How does a small antibody domain hold on to a surface where acids, bases and polar groups lie mixed with short stretches of hydrocarbon? Any polar group it buries gives up water and needs a new partner, while the oily patches need side chains that fit. This is the problem posed by a site on the O-methyltransferase MdmC from Pseudomonadota, and the binder here is a nanobody.

The target sequence is: MNSSLQQIAFQQQWSNVDDYLEKVLLHPSPNLDKTLEYNTSQGLPAIDVSPLQGQFLHMMVQISGAKRILEFGTLGGYSSQCMAAALPDDGLLITLEKEPEVAKVALHNIERAQLDHKIRIIVGDASKTLPTLAEEEPFDLIFIDADKESSLLYLDWSIRLGRPGSIIIIDNVIREGAILHEQRDKSTDGICQALESMLKRPEITVTALQMVGKKGWDGFALLRINTNK

The starting nanobody, our first running best, is: EVQLVESGGGVVQPGGSLRLSCAASGFTISGRVLYWYRQAAGIERELIASIGRYGITDYVDSVKGRFTISRDNSENTMYLQMNSLRAEDTGLYYCATNYYVGSPGGLVWGQGTLVTVSS

Predicted starting complex, target first:
């Protein structure tokens, strides 16, 4: 019996299971692999969703029948590609990125994947961009994966920019359990403010799922804007 | 040119302390789970500590309370503070991390740094 595996077995087991599941469940995806390689070469942090999480987002687009997607936080465009690949030919994903240099990395990856006709990157402060989007058609699916200290603001806008039946997904809501700490950093506080507002909002149905894997322990919240009333 | 380079190994008496460093180049450690392994002579390399992207740490029982893993994303470096060293801690210490999120099973490894605990 290898006793050294007891303490660390959780993280190693999580990683091994993710590797197995990726091997037996996912088709090769050269453009997504090149995206991760390019992001690394450009110095971006390795905070992209995992391939399995990317496939989950892809399937959520398919299941919801989404034609218009809003994404907060582009980074290098990994999740943008996962979701946009599931869009119909006339579908659109709008992704918001604060940093112009990060947006350039994402654009390179998106053009290589030949998804630039389905993905529009908007650079700048989301607080200035979001009001302009309210003048357009509502979004069917919204993925919140940007600066966490603004999570409550992004949630409020997502409900406004959606429609009855829209799906909202908020990433990184568990944060290795930091949401339970008495002292929290700004990012974790922002997430907690958003989470703690949920029961006060009769217009949504919400749940959250914890996840473990090669990226460690985290999770997401899944919301649906109610269709009754 | 993706590399992890360990440093800080050496010879120390039982009860002593050492601080190992692992510097990454060619990629950023931000967002990654980072690991320390050790290998004693004639034994398979064993995982002894890990640190998650938000700072949660795990340790094998044999080092718990004596070793502390840490990370400094701004310096692209992780550390292992080793206190109360014992003869059985002697071995080659390696740092590791996954290089690409989507890569099947791939860890990037350092070359190892030798720690010798002898009286």
């Amino acid at each position: 019996m290898n006793s050294s595996l007891q303490q660390i077995a959780f993280q190693q087991q999580w990683s091994n299971v993710d590797d197995y599941l990726e091997k037996v469940l996912l088709h090769p995806s050269p453009n997504l692999d090149k995206t991760l390689e390019y992001n690394t070469s450009q110095g971006l942090p390795a905070i992209d969703v995992s391939p399995l999480q990317g496939q989950f987002l892809h399937m959520m687009v398919q299941i919801s029948g989404a034609k218009r997607i809003l994404e907060f936080g582009t980074l290098g465009g990994y999740s943008s590609q996962c979701m946009a690949a599931a869009l119909p030919d006339d579908g659109l994903l709008i992704t918001l990125e604060k940093e112009p240099e990060v947006a350039k990395v994402a654009l390179h990856n998106i053009e290589r994947a030949q998804l630039d006709h389905k993905i529009r990157i908007i650079v700048g402060d989301a607080s200035k961009t979001l009001p302009t989007l309210a003048e357009e058609e509502p979004f069917d699916l919204i993925f919140i994966d940007a600066d966490k200290e603004s999570s409550l603001l992004y949630l409020d806008w997502s409900i406004r920019l959606g429609r009855p039946g829209s799906i909202i997904i908020i990433d990184n809501v568990i944060r290795e359990g930091a949401i339970l700490h008495e002292q929290r950093d700004k990012s974790t506080d922002g997430i907690c403010q958003a989470l703690e507002s949920m029961l006060k909002r009769p217009e949504i149905t919400v749940t959250a799922l914890q996840m473990v894997g090669k990226k460690g322990w985290d999770g997401f919240a899944l919301l649906r804007i109610n269709t009754n009333k | 040119e993706v590399q992890l380079v360990e440093s800080g190994g050496g010879v120390v008496q039982p009860g002593g302390s050492l601080r190992l460093s692992c510097a990454a180049s060619g990629f950023t450690i931000s967002g990654r789970v980072l690991y320390w392994y050790r290998q004693a002579a004639g034994i398979e390399r064993e995982l002894i500590a890990s640190i998650g992207r938000y700072g949660i740490t795990d340790y094998v029982d044999s080092v718990k309370g004596r070793f502390t893993i840490s990370r400094d994303n701004s310096e692209n470096t992780m550390y292992l503070q080793m206190n109360s060293l014992r003869a059985e801690d002697t071995g080659l210490y390696y740092c590791a991390t996954n290089y690409y999120v989507g890569s099947p099973g791939g860890l990037v490894w350092g070359q190892g740094t030798l720690v010798t605990v002898s009286s």

All structures and changes in binding described here come from computation, not measurement. Residues are numbered sequentially along each chain, without an antibody scheme.

What does p.Tyr100Arg do in the binder's CDR3? This candidate is predicted to bind more weakly. Tyr100 lies against the target's helical Leu36 and Glu37. Arginine might seem a natural partner for that glutamate, but the candidate cannot be placed reliably, so the value of the ring is only an inference.

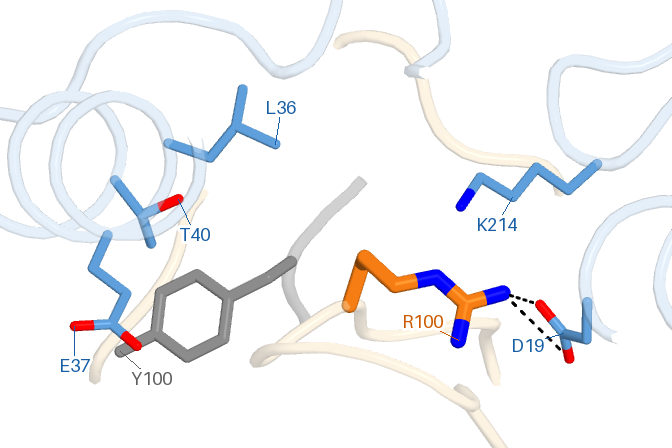
Close-up of p.Tyr100Arg, with the old side chain gray, the new one orange and target residues, including Leu36 and Glu37, blue. The close-ups each come from a single predicted structure, whose polar contacts are dashed; the description keeps to bonds found in a majority of the models.

What about trimming its neighbor with p.Val101Ala? Predicted binding is essentially unchanged. Val101 touches target Ser50 and makes a backbone hydrogen bond to Lys214. Alanine keeps neither, and binder Leu47 leaves target Ile8. The contacts do not explain why this costs so little, and the starting design stays.

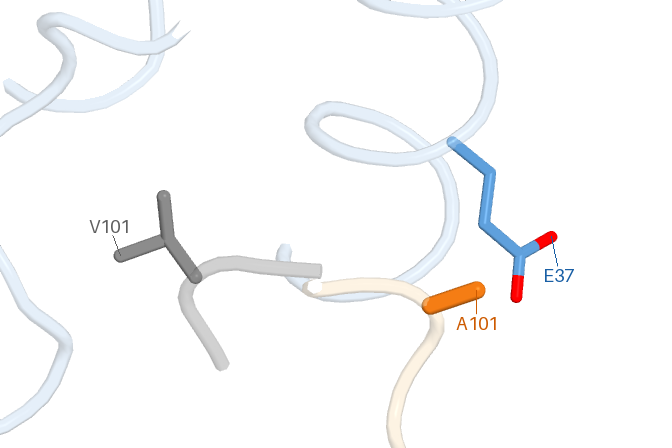
Close-up of p.Val101Ala near target Glu37, with the old binder laid onto the new pose.

How does p.Ser30Ile fare in CDR1? It is predicted to bind more tightly and becomes the running best. Both residues rest on target Pro45 and share a backbone-to-backbone hydrogen bond with Ala46. Isoleucine probably covers the proline's nonpolar ring better than a small, polar serine can.

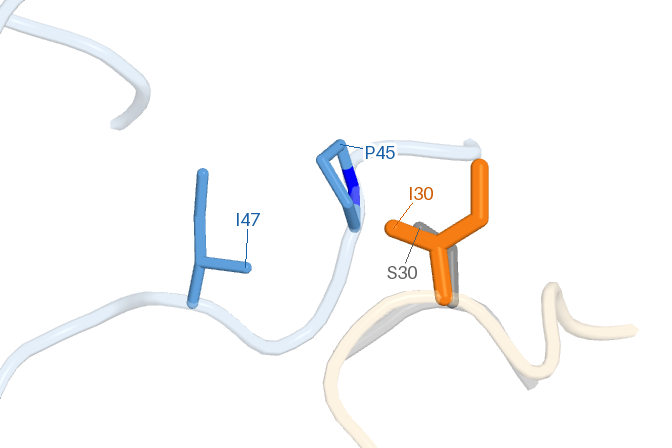
Close-up of p.Ser30Ile with target Pro45 and Ile47.

What happens when p.Pro104Glu puts an acid in CDR3? Computed binding stays about level, and the mutation is left behind. The proline touches target Asp19, whereas glutamate finds no lasting partner, and binder Gly105 loses its backbone hydrogen bond to that aspartate. The Asp19 contacts seem to contribute little.

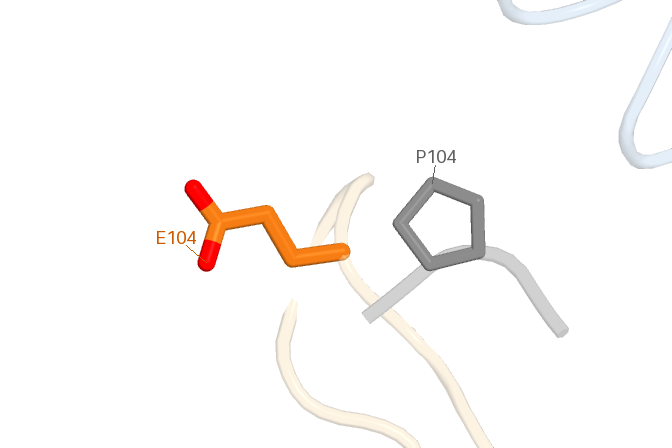
Close-up of p.Pro104Glu, with the old binder laid onto the new pose and no target residue near enough to draw.

What comes of p.Tyr35Leu + p.Gly55Thr, in CDR1 and CDR2? The pair is predicted to weaken binding. Leucine loses the tyrosine's contact with target Gln11, while threonine preserves glycine's backbone hydrogen bond to target Glu176. The missing ring is a plausible cause, but either mutation could be responsible.

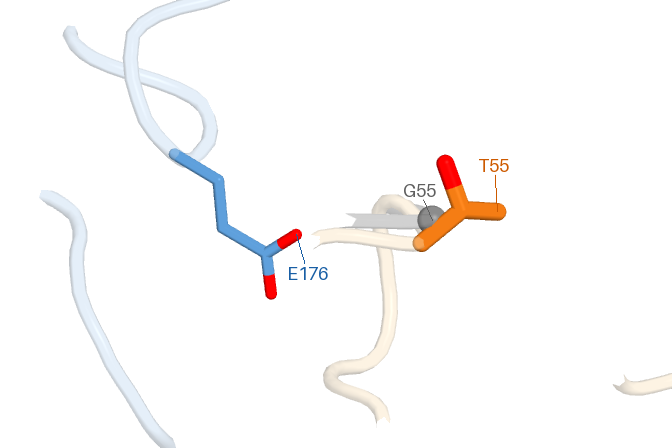
Close-up of p.Gly55Thr with target Glu176.

Does an aromatic side chain, p.Pro104Tyr, change anything? Predicted binding hardly moves, so proline stays. Like glutamate, tyrosine makes no persistent contact, and binder positions 104 and 105 both let go of target Asp19, again suggesting that this attachment is dispensable.

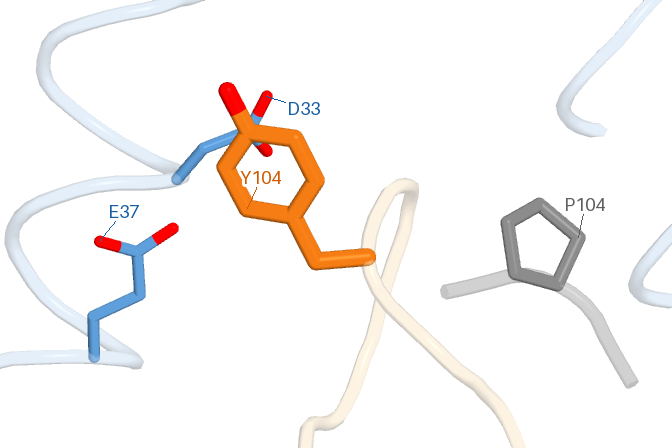
Close-up of p.Pro104Tyr near target Asp33 and Glu37, with the old binder laid onto the new pose.

What if two glycines gain side chains, in p.Gly31Leu + p.Gly55Tyr? The candidate is predicted to bind far more weakly. Gly31 just grazes target Ala46 and Ile47, and Gly55 bonds through its backbone to Glu176. No dependable bound arrangement emerges afterward. Crowding or backbone strain at either position could explain the loss.

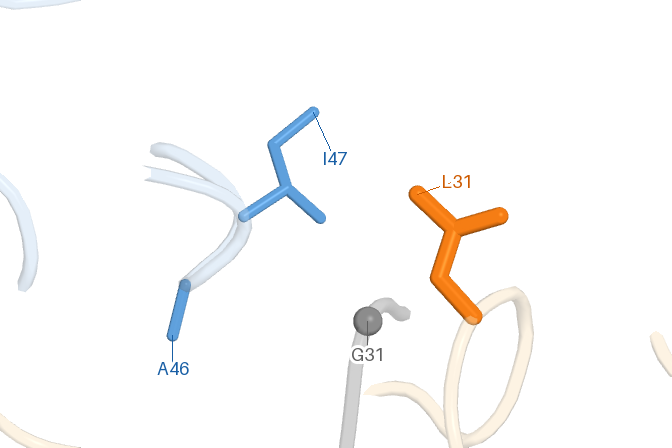
Close-up of p.Gly31Leu with target Ala46 and Ile47.

And what if CDR2 gains a glycine, through p.Arg53Gly? Much weaker binding is predicted, with no trustworthy placement on the target. Arg53 leans on target Ile47 and makes a backbone hydrogen bond to Glu176. Glycine removes the long side chain and may also loosen the loop that presents this bond.

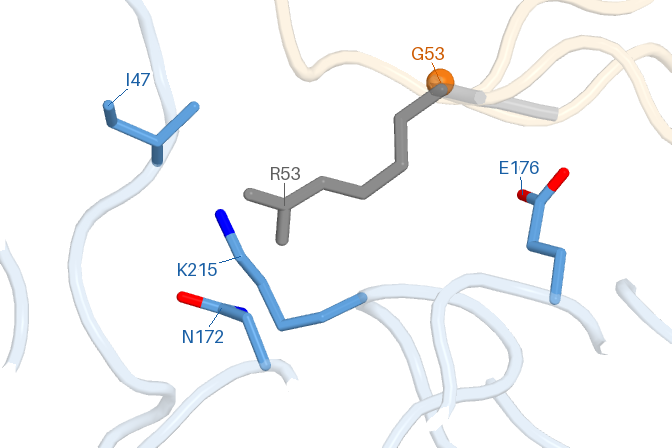
Close-up of p.Arg53Gly with target Ile47, Asn172, Glu176 and Lys215.

What is the effect of removing a hydroxyl with p.Tyr35Phe? Expected binding is much the same, and tyrosine is retained. Phenylalanine still lies against target Gln11, a contact that leucine loses in the earlier pair. The flat ring appears to matter more here than the hydroxyl.

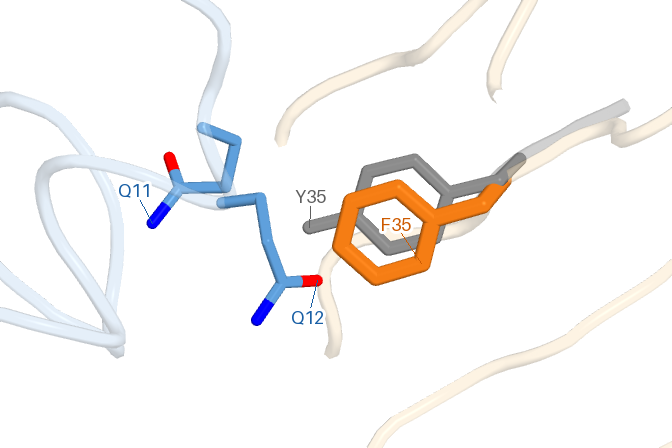
Close-up of p.Tyr35Phe with target Gln11 and Gln12.

How does a swap of isomers in CDR2, p.Ile56Leu, turn out? This candidate is predicted to bind more tightly and takes over as the running best. Both residues touch target Glu176 and Trp217 and keep a backbone hydrogen bond to Glu176. Leucine's branching may fit the tryptophan better, though the unchanged contacts cannot confirm that.

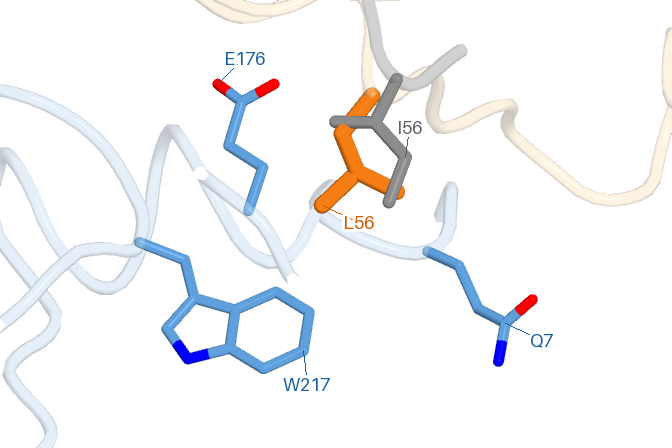
Close-up of p.Ile56Leu with target Gln7, Glu176 and Trp217.

What does a positive charge from p.Ser103Arg do in CDR3? It makes no appreciable difference to predicted binding and is not kept. Neither serine nor arginine engages the target steadily here, so the charge probably stays in water.

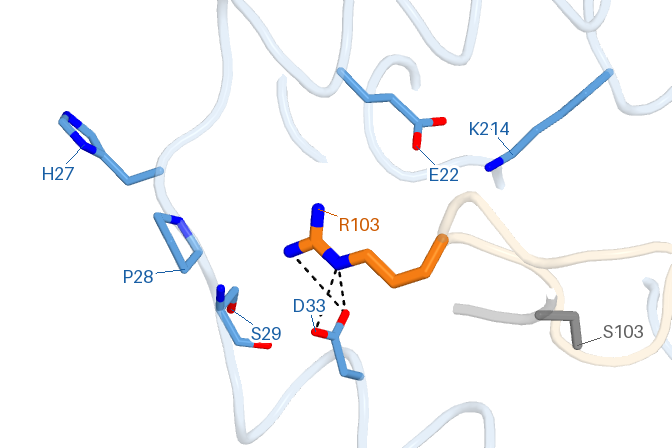
Close-up of p.Ser103Arg near target Glu22, Asp33 and Lys214, with the old binder laid onto the new pose.

What follows when p.Arg32Tyr + p.Asp58Tyr trades two charges for rings? The nanobody is predicted to bind more weakly. Position 32 still touches target Ala46. Asp58 sits against target Ala9 and hydrogen-bonds to the backbone of Phe10, whereas Tyr58 bonds to the backbone of Ser4 and meets Gln7 and Ile8. Elsewhere, binder Leu47, Arg53 and Tyr99 lose their respective contacts with target Gln12, Ile47 and Thr40. The binder may be shifting on its site, though neither mutation can be blamed alone.

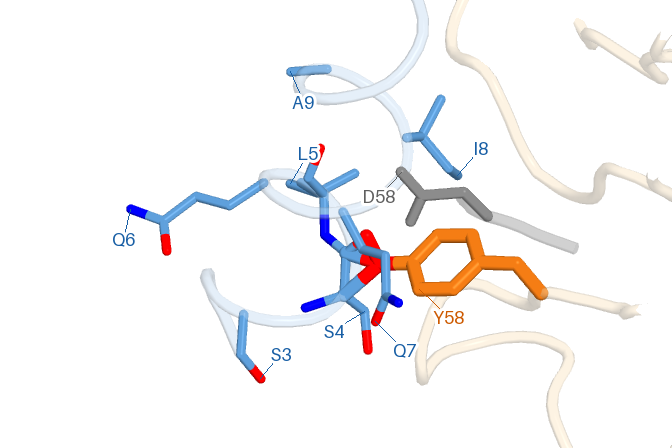
Close-up of p.Asp58Tyr with target Ser4, Gln7, Ile8 and Ala9.

How does CDR3 respond to p.Val101Phe + p.Pro104Gly? Tighter binding is predicted, and both mutations join the running best. Val101, which by now touches target Leu36, gives way to a phenylalanine that nestles against Ala46, Lys214 and Lys215, with a backbone hydrogen bond to Lys214. Binder Val33 also gains contact with Lys215. Position 104 has no stable partner before or after. The lysines' hydrocarbon stems plausibly suit a ring, and glycine may let the loop adjust, but the credit belongs to the pair.

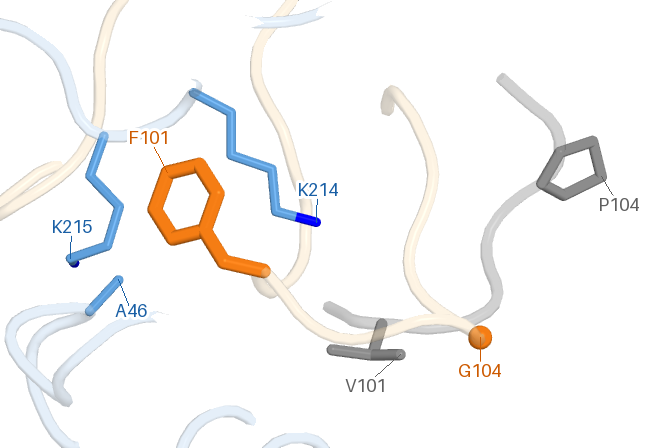
Close-up of p.Val101Phe + p.Pro104Gly with target Ala46, Lys214 and Lys215, the old binder laid onto the new pose.

What about p.Tyr54Ser, which puts a hydroxyl on a shorter side chain in CDR2? Predicted binding falls sharply. Tyr54 lies along target Arg175 and Glu176, bonds through its backbone to Glu176 and hydrogen-bonds to Asp218. The serine candidate has no reliable placement, presumably because serine lacks both the surface and the reach.

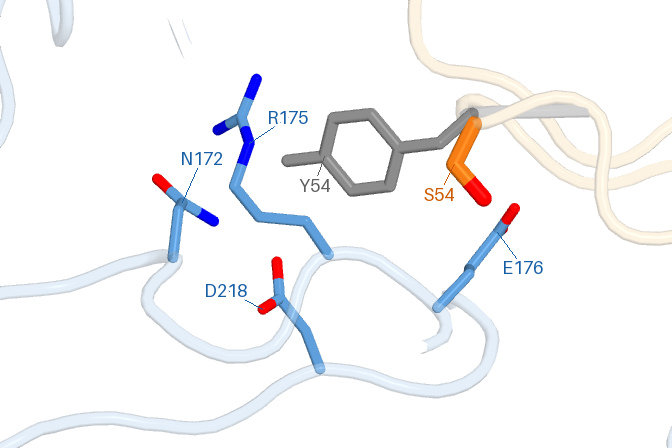
Close-up of p.Tyr54Ser with target Arg175, Glu176 and Asp218, the candidate laid onto the earlier design's pose.

How does a longer polar residue, p.Tyr54Gln, compare with the running best? It too is predicted to bind far more weakly. Glutamine keeps the contacts with target Arg175 and Glu176, including the backbone bond, but loses the bond to Asp218. Binder Arg53 now forms a salt bridge with that aspartate, while leaving target Ile47 and approaching the like-charged Lys215. Binder Asp58 also loses its contact with target Ala9. Together, the two candidates suggest that this position needs a rigid ring holding out a hydroxyl.

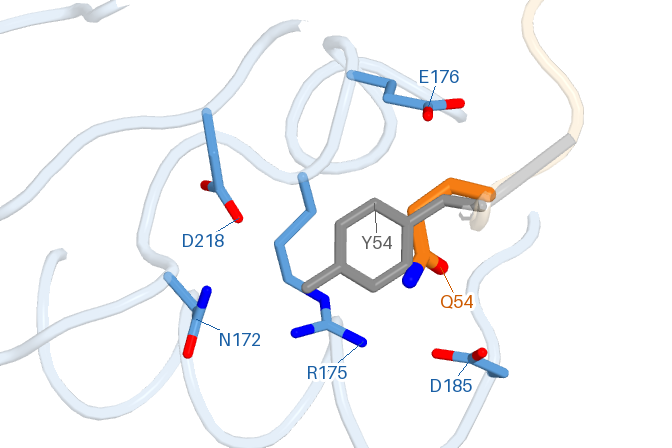
Close-up of p.Tyr54Gln with target Asn172, Arg175, Glu176 and Asp218.

The best design overall carries p.Ser30Ile + p.Ile56Leu + p.Val101Phe + p.Pro104Gly. It is predicted to bind far more tightly than the starting nanobody, with a confidently modelled interface.

Its sequence is: EVQLVESGGGVVQPGGSLRLSCAASGFTIIGRVLYWYRQAAGIERELIASIGRYGLTDYVDSVKGRFTISRDNSENTMYLQMNSLRAEDTGLYYCATNYYFGSGGGLVWGQGTLVTVSS

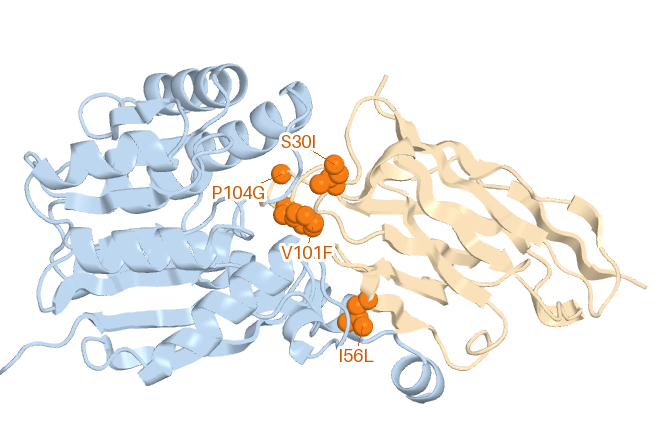
The whole final complex, with the target pale blue, the binder pale orange and the side chains that differ from the start as orange spheres.

So what does this target want? The predictions favor a CDR2 whose backbone, from binder positions 53 to 56, hydrogen-bonds to target Glu176. Within it, they favor arginine at 53 against target Ile47, tyrosine at 54 reaching Asp218, and leucine at 56 beside Trp217. Around that core they prefer nonpolar surface on the binder: Ile30 over target Pro45, an aromatic ring at 35 against Gln11, Tyr100 along Leu36 and Glu37, and Phe101, accompanied by Gly104, against Lys214 and Lys215.

The same predictions argue against shrinking binder Arg53 or Tyr54 and against arginine at 100. They also disfavor the paired changes that enlarge Gly31 and Gly55, put leucine at 35 with threonine at 55, or put tyrosines at 32 and 58. Charges added at 103 or 104 find no steady partner and bring no predicted gain.